# Designing a minibinder against 6,7-dimethyl-8-ribityllumazine synthase

The target is 6,7-dimethyl-8-ribityllumazine synthase from Gammaproteobacteria.

Target sequence: MNDAPDFKDCFNNIAKKKILIVSTTWNKDLLSPLMDVITKTANDHKVDHEISFCPGSLELAASIIRAKPDQYDGVLAIGLVIRGDTPHFKLVSKQSFQDLASVALEFHSTPLINGVLTVDNKVQAEERINPEKMNKGKEFIESLFQMMSS

Starting binder: QDDDDLSDEELLEEFLKSLKKLVKDPNDEEAKKFYEKNSDRVKEYAKKSVKENFSAYSPFSQILAYMAKAGLLDEFKKFLAAI

Co-folded model of the target and the binder:
Amino acid sequence: MNDAPDFKDCFNNIAKKKILIVSTTWNKDLLSPLMDVITKTANDHKVDHEISFCPGSLELAASIIRAKPDQYDGVLAIGLVIRGDTPHFKLVSKQSFQDLASVALEFHSTPLINGVLTVDNKVQAEERINPEKMNKGKEFIESLFQMMSS
Amino acid sequence: QDDDDLSDEELLEEFLKSLKKLVKDPNDEEAKKFYEKNSDRVKEYAKKSVKENFSAYSPFSQILAYMAKAGLLDEFKKFLAAI
Repeated sequence: MNDAPDFKDCFNNIAKKKILIVSTTWNKDLLSPLMDVITKTANDHKVDHEISFCPGSLELAASIIRAKPDQYDGVLAIGLVIRGDTPHFKLVSKQSFQDLASVALEFHSTPLINGVLTVDNKVQAEERINPEKMNKGKEFIESLFQMMSS
Repeated sequence: QDDDDLSDEELLEEFLKSLKKLVKDPNDEEAKKFYEKNSDRVKEYAKKSVKENFSAYSPFSQILAYMAKAGLLDEFKKFLAAI
């Protein structure tokens, strides 16, 4: 006899929808396991995805706008800002957050998840990314799926 | 329920739940009342958290995302301006 799935594990009507993922080349090697979780999870739910890259977190918003985000069912922005890797940590963290919020407001009919990680050091980054620890990639893609669900 | 007894972190969790309910049903009166009662306290907590240089914006990004999905665009703007 089949058990009904838990409510939080059910994303209604998302199969064959399409998402845009924009990720940074800055810190790409650290982000790779998070991107693997995101793409695997999208494939497991039969959600089509397109991935593009931009240099850093300050370029995410413009890259999304140029890709015409209203043509997708959801958008996921991915980046990593580490304190100490840049003298501009606060500026990059705040400005990328505000720019992505502005995109979400302008294109409010298309869900957008801001997946820019802002951390104090590499250990914190790895803890958030690691699938056996915080697994933020799964959190990001599942939050997007919840918003895409009907 | 006495929302005043919630810690800031617990309030943030319940506030996000109320937004998720409003996404599903914009006419959910219980969720509307919870949102209206608690939005100022949540904004003040968010402002304090950013001022203290907490490195994680993630819970506030989720709040903004659900506000946008719920059509609460004026509240989105107010929240963003507070942080």

All structures and binding effects described here are computed predictions, not measurements.

## Trial 1: Lys24→Val

After Lys24→Val, the binder is predicted to match the affinity of the starting design, our first template (the best design so far). Position 24, in the binder's first helix, makes no steady target contact with either side chain, which probably explains the indifference. The template keeps lysine.

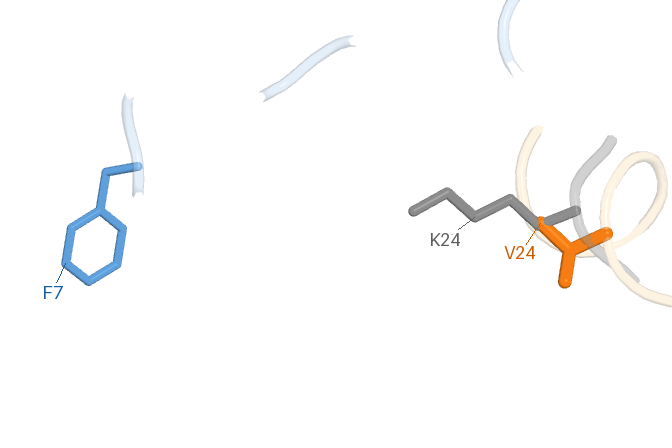
Lys24→Val near target Phe7, with the old side chain gray, the new one orange and the target blue. Only one of the repeated predictions is pictured each time, with dashes for its possible hydrogen bonds; the description keeps to bonds found in a majority of the models.

## Trial 2: Leu64→Arg

Under Leu64→Arg, predicted affinity falls sharply. Leucine, in the binder's third helix, packs against target Phe97, whereas the arginine variant yields no reliable bound structure. A long, charged side chain plausibly fits this nonpolar spot poorly. Leucine stays.

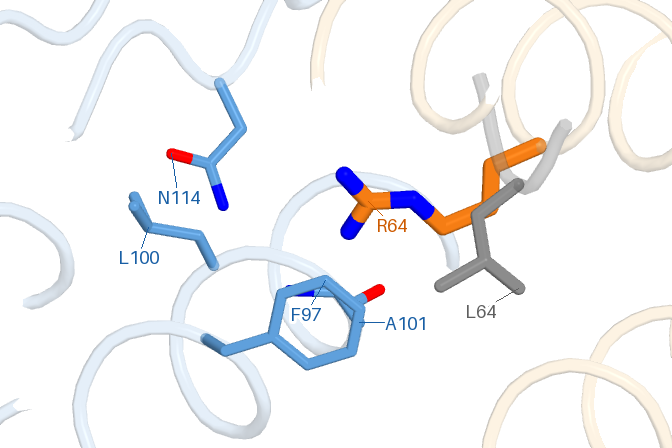
Leu64→Arg with target Phe97, Leu100, Ala101 and Asn114.

## Trial 3: Phe76→Ala

Against the template, the Phe76→Ala variant roughly ties on predicted affinity. Phenylalanine, in the fourth helix, covers target Ala101, Ala104 and Leu105; alanine reaches only Leu105. Binder Leu64 and Lys77 also lose contacts, but Val50 now meets target Lys94, Phe60 meets Phe97 and Leu80 meets Leu105. This repacking may offset the missing ring. The swap is not kept.

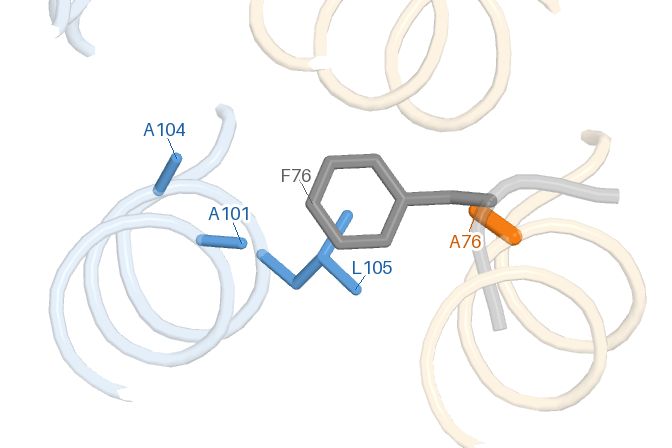
Phe76→Ala with target Ala101, Ala104 and Leu105.

## Trial 4: Tyr66→Asp

The Tyr66→Asp mutant is classed as strongly affinity-reducing in the prediction. Tyrosine, in the third helix, hydrogen-bonds to target Gln146 and lies against Met147. With aspartate, the binder cannot be placed with confidence. A short, charged group is probably a poor substitute for a ring against methionine, and tyrosine remains.

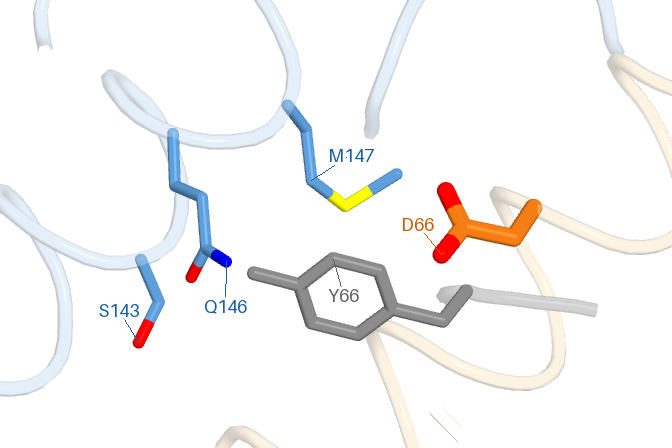
Tyr66→Asp with target Ser143, Gln146 and Met147.

## Trial 5: Ser58→Glu

With Ser58→Glu, affinity for the target is expected to increase. Serine, in the third helix, only grazes target Lys136, Glu139 and Phe140. The longer glutamate forms a salt bridge with Lys136 and packs against Phe140, apparently outweighing the like charge of nearby Glu139. Binder Phe54 also gains contact with target Phe89 and Lys90, and Tyr57 with Ser93. This variant becomes the template.

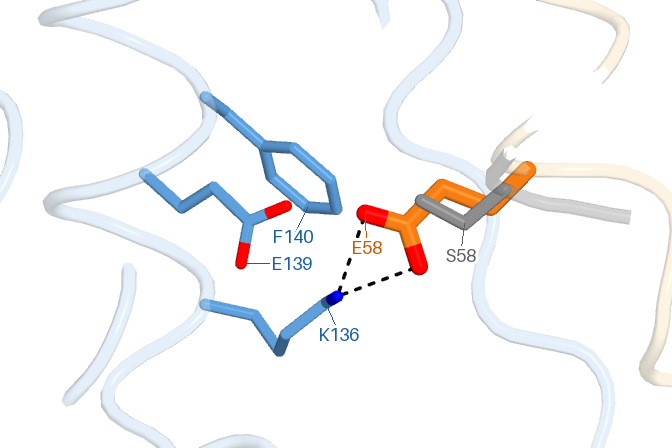
Ser58→Glu with target Lys136, Glu139 and Phe140.

## Trial 6: Ala68→Val

Per the model, Ala68→Val impairs recognition of the target. Alanine, in the third helix, sits just within reach of target Ala104 and His108. Valine presses against His108, but binder Phe76 loses its contact with Ala104. The added bulk may crowd a close fit, so alanine stays.

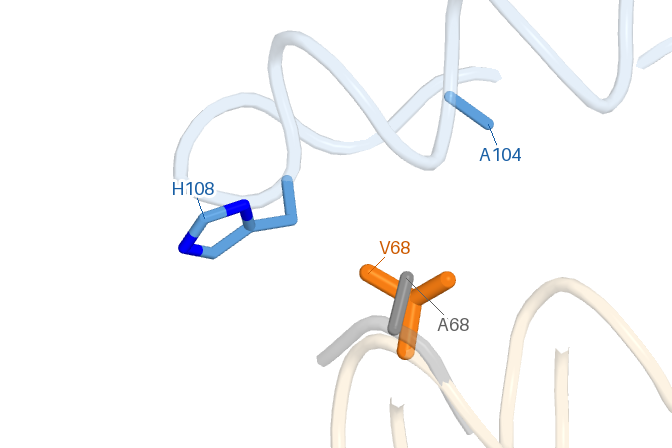
Ala68→Val with target Ala104 and His108.

## Trial 7: Lys21→Arg

After Lys21→Arg, the binder shows about the same predicted affinity as the template. The swap preserves a positive charge in the first helix, and neither residue engages the target steadily. The template is unchanged.

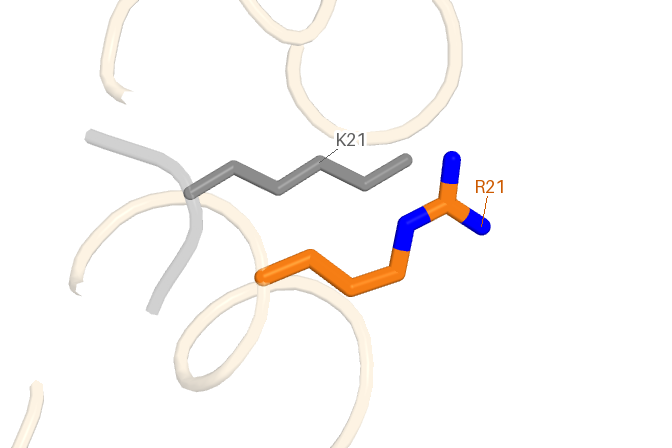
Lys21→Arg, with no target residue close enough to draw.

## Trial 8: Phe60→Ala

Under Phe60→Ala, computed affinity hardly moves. The third-helix phenylalanine merely brushes target Phe97, while alanine packs against it, suggesting that the large ring is dispensable. Elsewhere, binder Leu73 loses contact with target Leu105, and Leu80 with Gln98. The template keeps phenylalanine.

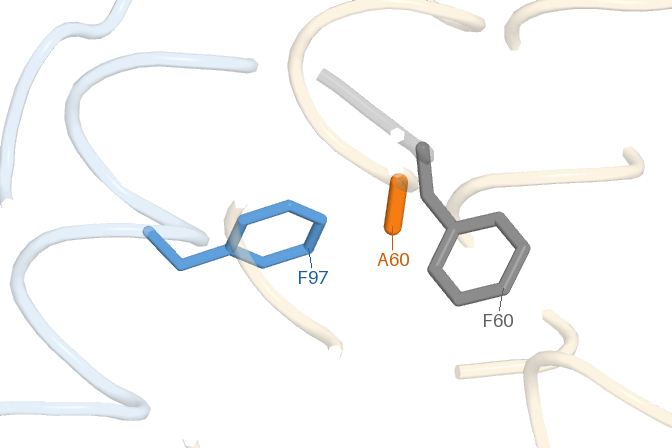
Phe60→Ala with target Phe97.

## Trial 9: Phe76→Leu

Against the template, the Phe76→Leu variant loses heavily on predicted affinity. Leucine holds target Leu105 but gives up Ala101 and Ala104. Binder Leu80 also comes away from target Phe97 and Gln98, although Tyr66 gains packing against Gln146.

Alanine gave up the same contacts at position 76 and tied, so their loss alone cannot explain this result. The difference may lie in how the neighbours repack, or in the changed template. Phenylalanine stays.

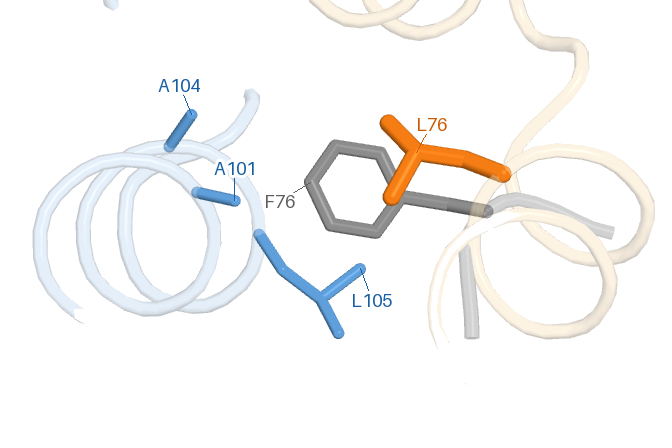
Phe76→Leu with target Ala101, Ala104 and Leu105.

## Trial 10: Leu64→Ile

The prediction classes Leu64→Ile as strongly affinity-reducing. Isoleucine retains the contact with target Phe97 and adds Ala101, so the contacts do not explain the drop. Branching close to the backbone may suit this helical site poorly. Taken with arginine, the result suggests that leucine's particular shape matters, and leucine is retained.

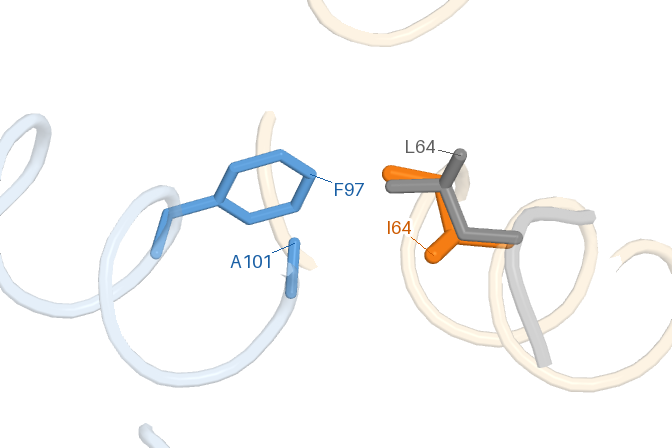
Leu64→Ile with target Phe97 and Ala101.

## Trial 11: Ala65→Gly

With Ala65→Gly, predicted affinity probably decreases, though the result is uncertain. Alanine's methyl group rests against target Met147, while glycine only skims Leu112 and Met147. Removing the methyl may leave a gap and loosen the third helix. Alanine stays.

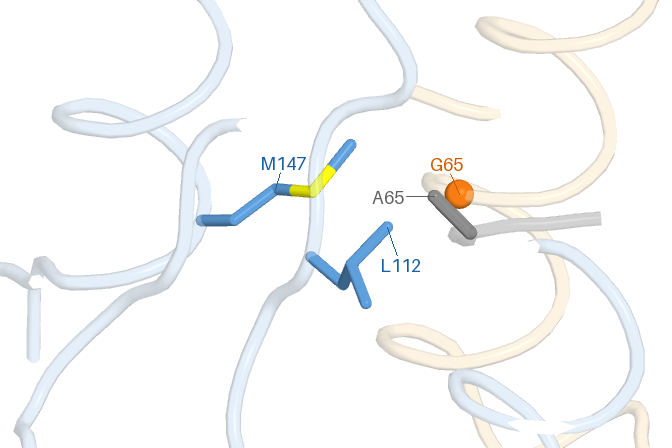
Ala65→Gly with target Leu112 and Met147.

## Trial 12: Tyr66→Met

Per the model, Tyr66→Met greatly impairs recognition of the target. Both side chains pack against target Met147, but binder Ser61 loses its hydrogen bond to target Asn114. Since aspartate also fared badly, tyrosine's rigid ring may help seat the third helix. The template keeps it.

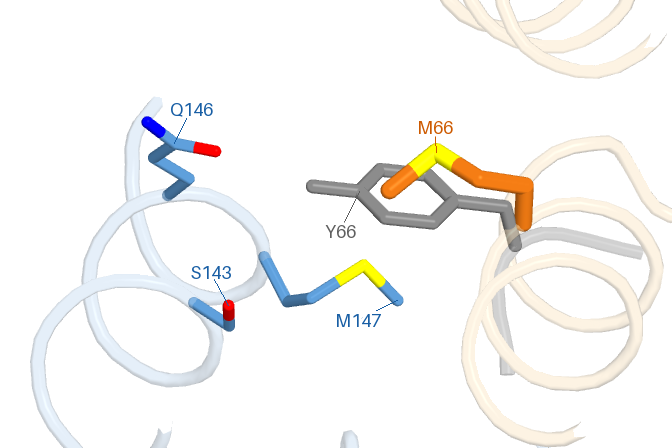
Tyr66→Met with target Ser143, Gln146 and Met147.

## Trial 13: Lys21→Arg, Phe60→Ala and Gln62→Met

After Lys21→Arg, Phe60→Ala and Gln62→Met together, the binder shows a predicted gain in affinity. Arg21 makes no steady target contact, and Ala60 again packs against target Phe97. In the third helix, Gln62 lightly touches target Glu139 and Ser143; methionine also just reaches Ile113, a reasonable partner for a nonpolar side chain. Binder Tyr66 gains packing against target Gln146, while Leu80 loses Gln98.

The first two swaps each tied alone, but Gln62→Met is not tested separately, so the credit belongs to the combination. All three enter the template.

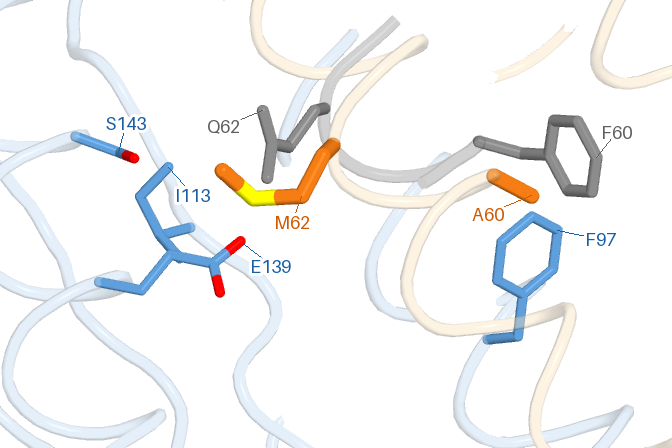
Gln62→Met and Phe60→Ala with target Phe97, Ile113, Glu139 and Ser143.

## Trial 14: Ile83→Leu

Under Ile83→Leu, predicted affinity stays about level. Either side chain at the binder's last position packs against target Phe97, although binder Ser61 loses its contact with that ring. The flexibility of a chain end may accommodate both shapes. Isoleucine stays.

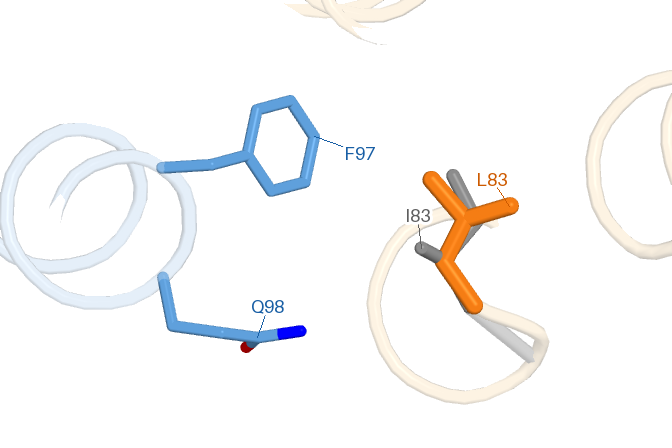
Ile83→Leu with target Phe97 and Gln98.

## Trial 15: Phe54→Pro

Against the template, the Phe54→Pro variant wins on predicted affinity. Phenylalanine, in the third helix, packs against target Phe89, Lys90 and Ser93, and its backbone hydrogen-bonds to Thr118. Proline keeps only Phe89. However, binder Glu58 now hydrogen-bonds to the backbone of target Thr118, and Tyr66 to Ser143. Proline's constrained backbone may position the helix to make these bonds. This variant becomes the template.

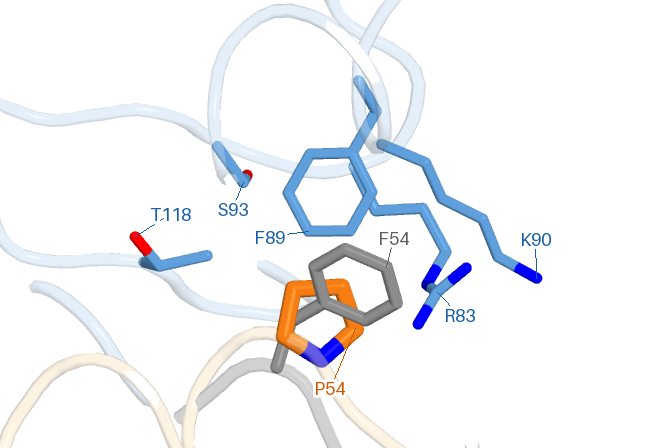
Phe54→Pro with target Arg83, Phe89, Lys90, Ser93 and Thr118.

## Trial 16: Ile83→Leu

On the new template, Ile83→Leu is classed as affinity-neutral in the prediction. Leucine preserves the terminal contact with target Phe97, and binder Pro54 picks up target Ser93 without evident benefit. The swap is not kept.

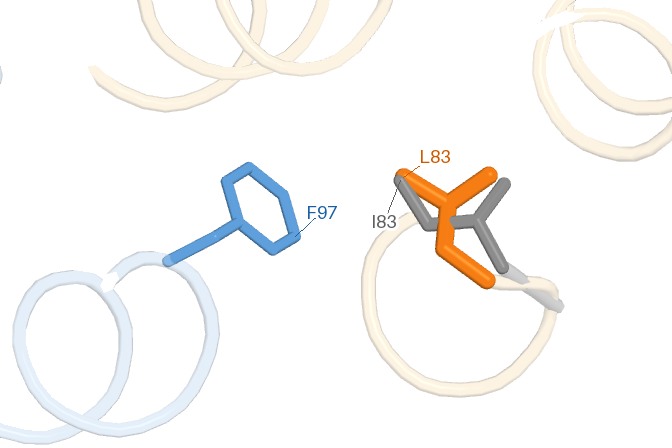
Ile83→Leu with target Phe97.

## The best design

The best design is the template from trial 15, carrying Lys21→Arg, Phe54→Pro, Ser58→Glu, Phe60→Ala and Gln62→Met. It is predicted to bind far better than the starting design, with a confidently modelled interface.

Final binder: QDDDDLSDEELLEEFLKSLKRLVKDPNDEEAKKFYEKNSDRVKEYAKKSVKENPSAYEPASMILAYMAKAGLLDEFKKFLAAI

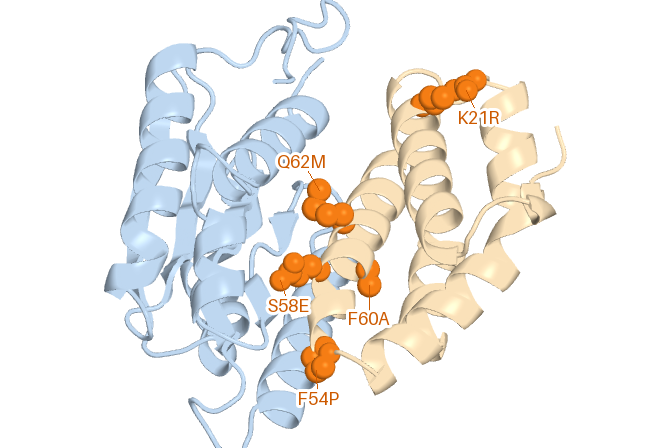
The final complex, with the target pale blue, the binder pale orange and side chains that differ from the start as orange spheres.

## What this target wants from a binder

The predictions favor a largely nonpolar face built from the binder's third and fourth helices. Target Phe97 is its centre, surrounded by binder Tyr57, Ala60, Ser61, Leu64, Leu80 and Ile83. Position 64 favors leucine specifically, while position 83 accepts isoleucine or leucine. Binder Phe76 covers target Ala101, Ala104 and Leu105, and alanine was tolerated there on the starting template.

Around target Met147, the predictions favor alanine at binder position 65 and tyrosine at 66, whose hydroxyl can hydrogen-bond to target Ser143 and Gln146. Binder Lys69 bonds to the backbone of target Met147, and Ser61 to Asn114. Position 58 favors glutamate, whose salt bridge in the final model is with target Arg128 rather than Lys136. Proline suits position 54 beside target Phe89, and Met62 packs against target Ile113, though its separate contribution is unknown.

The predictions argue against arginine or isoleucine at binder position 64, aspartate or methionine at 66, valine at 68, leucine at 76 and probably glycine at 65. At these sites, exact shape appears to matter, and a swap that looks conservative or adds a contact can still lower predicted affinity.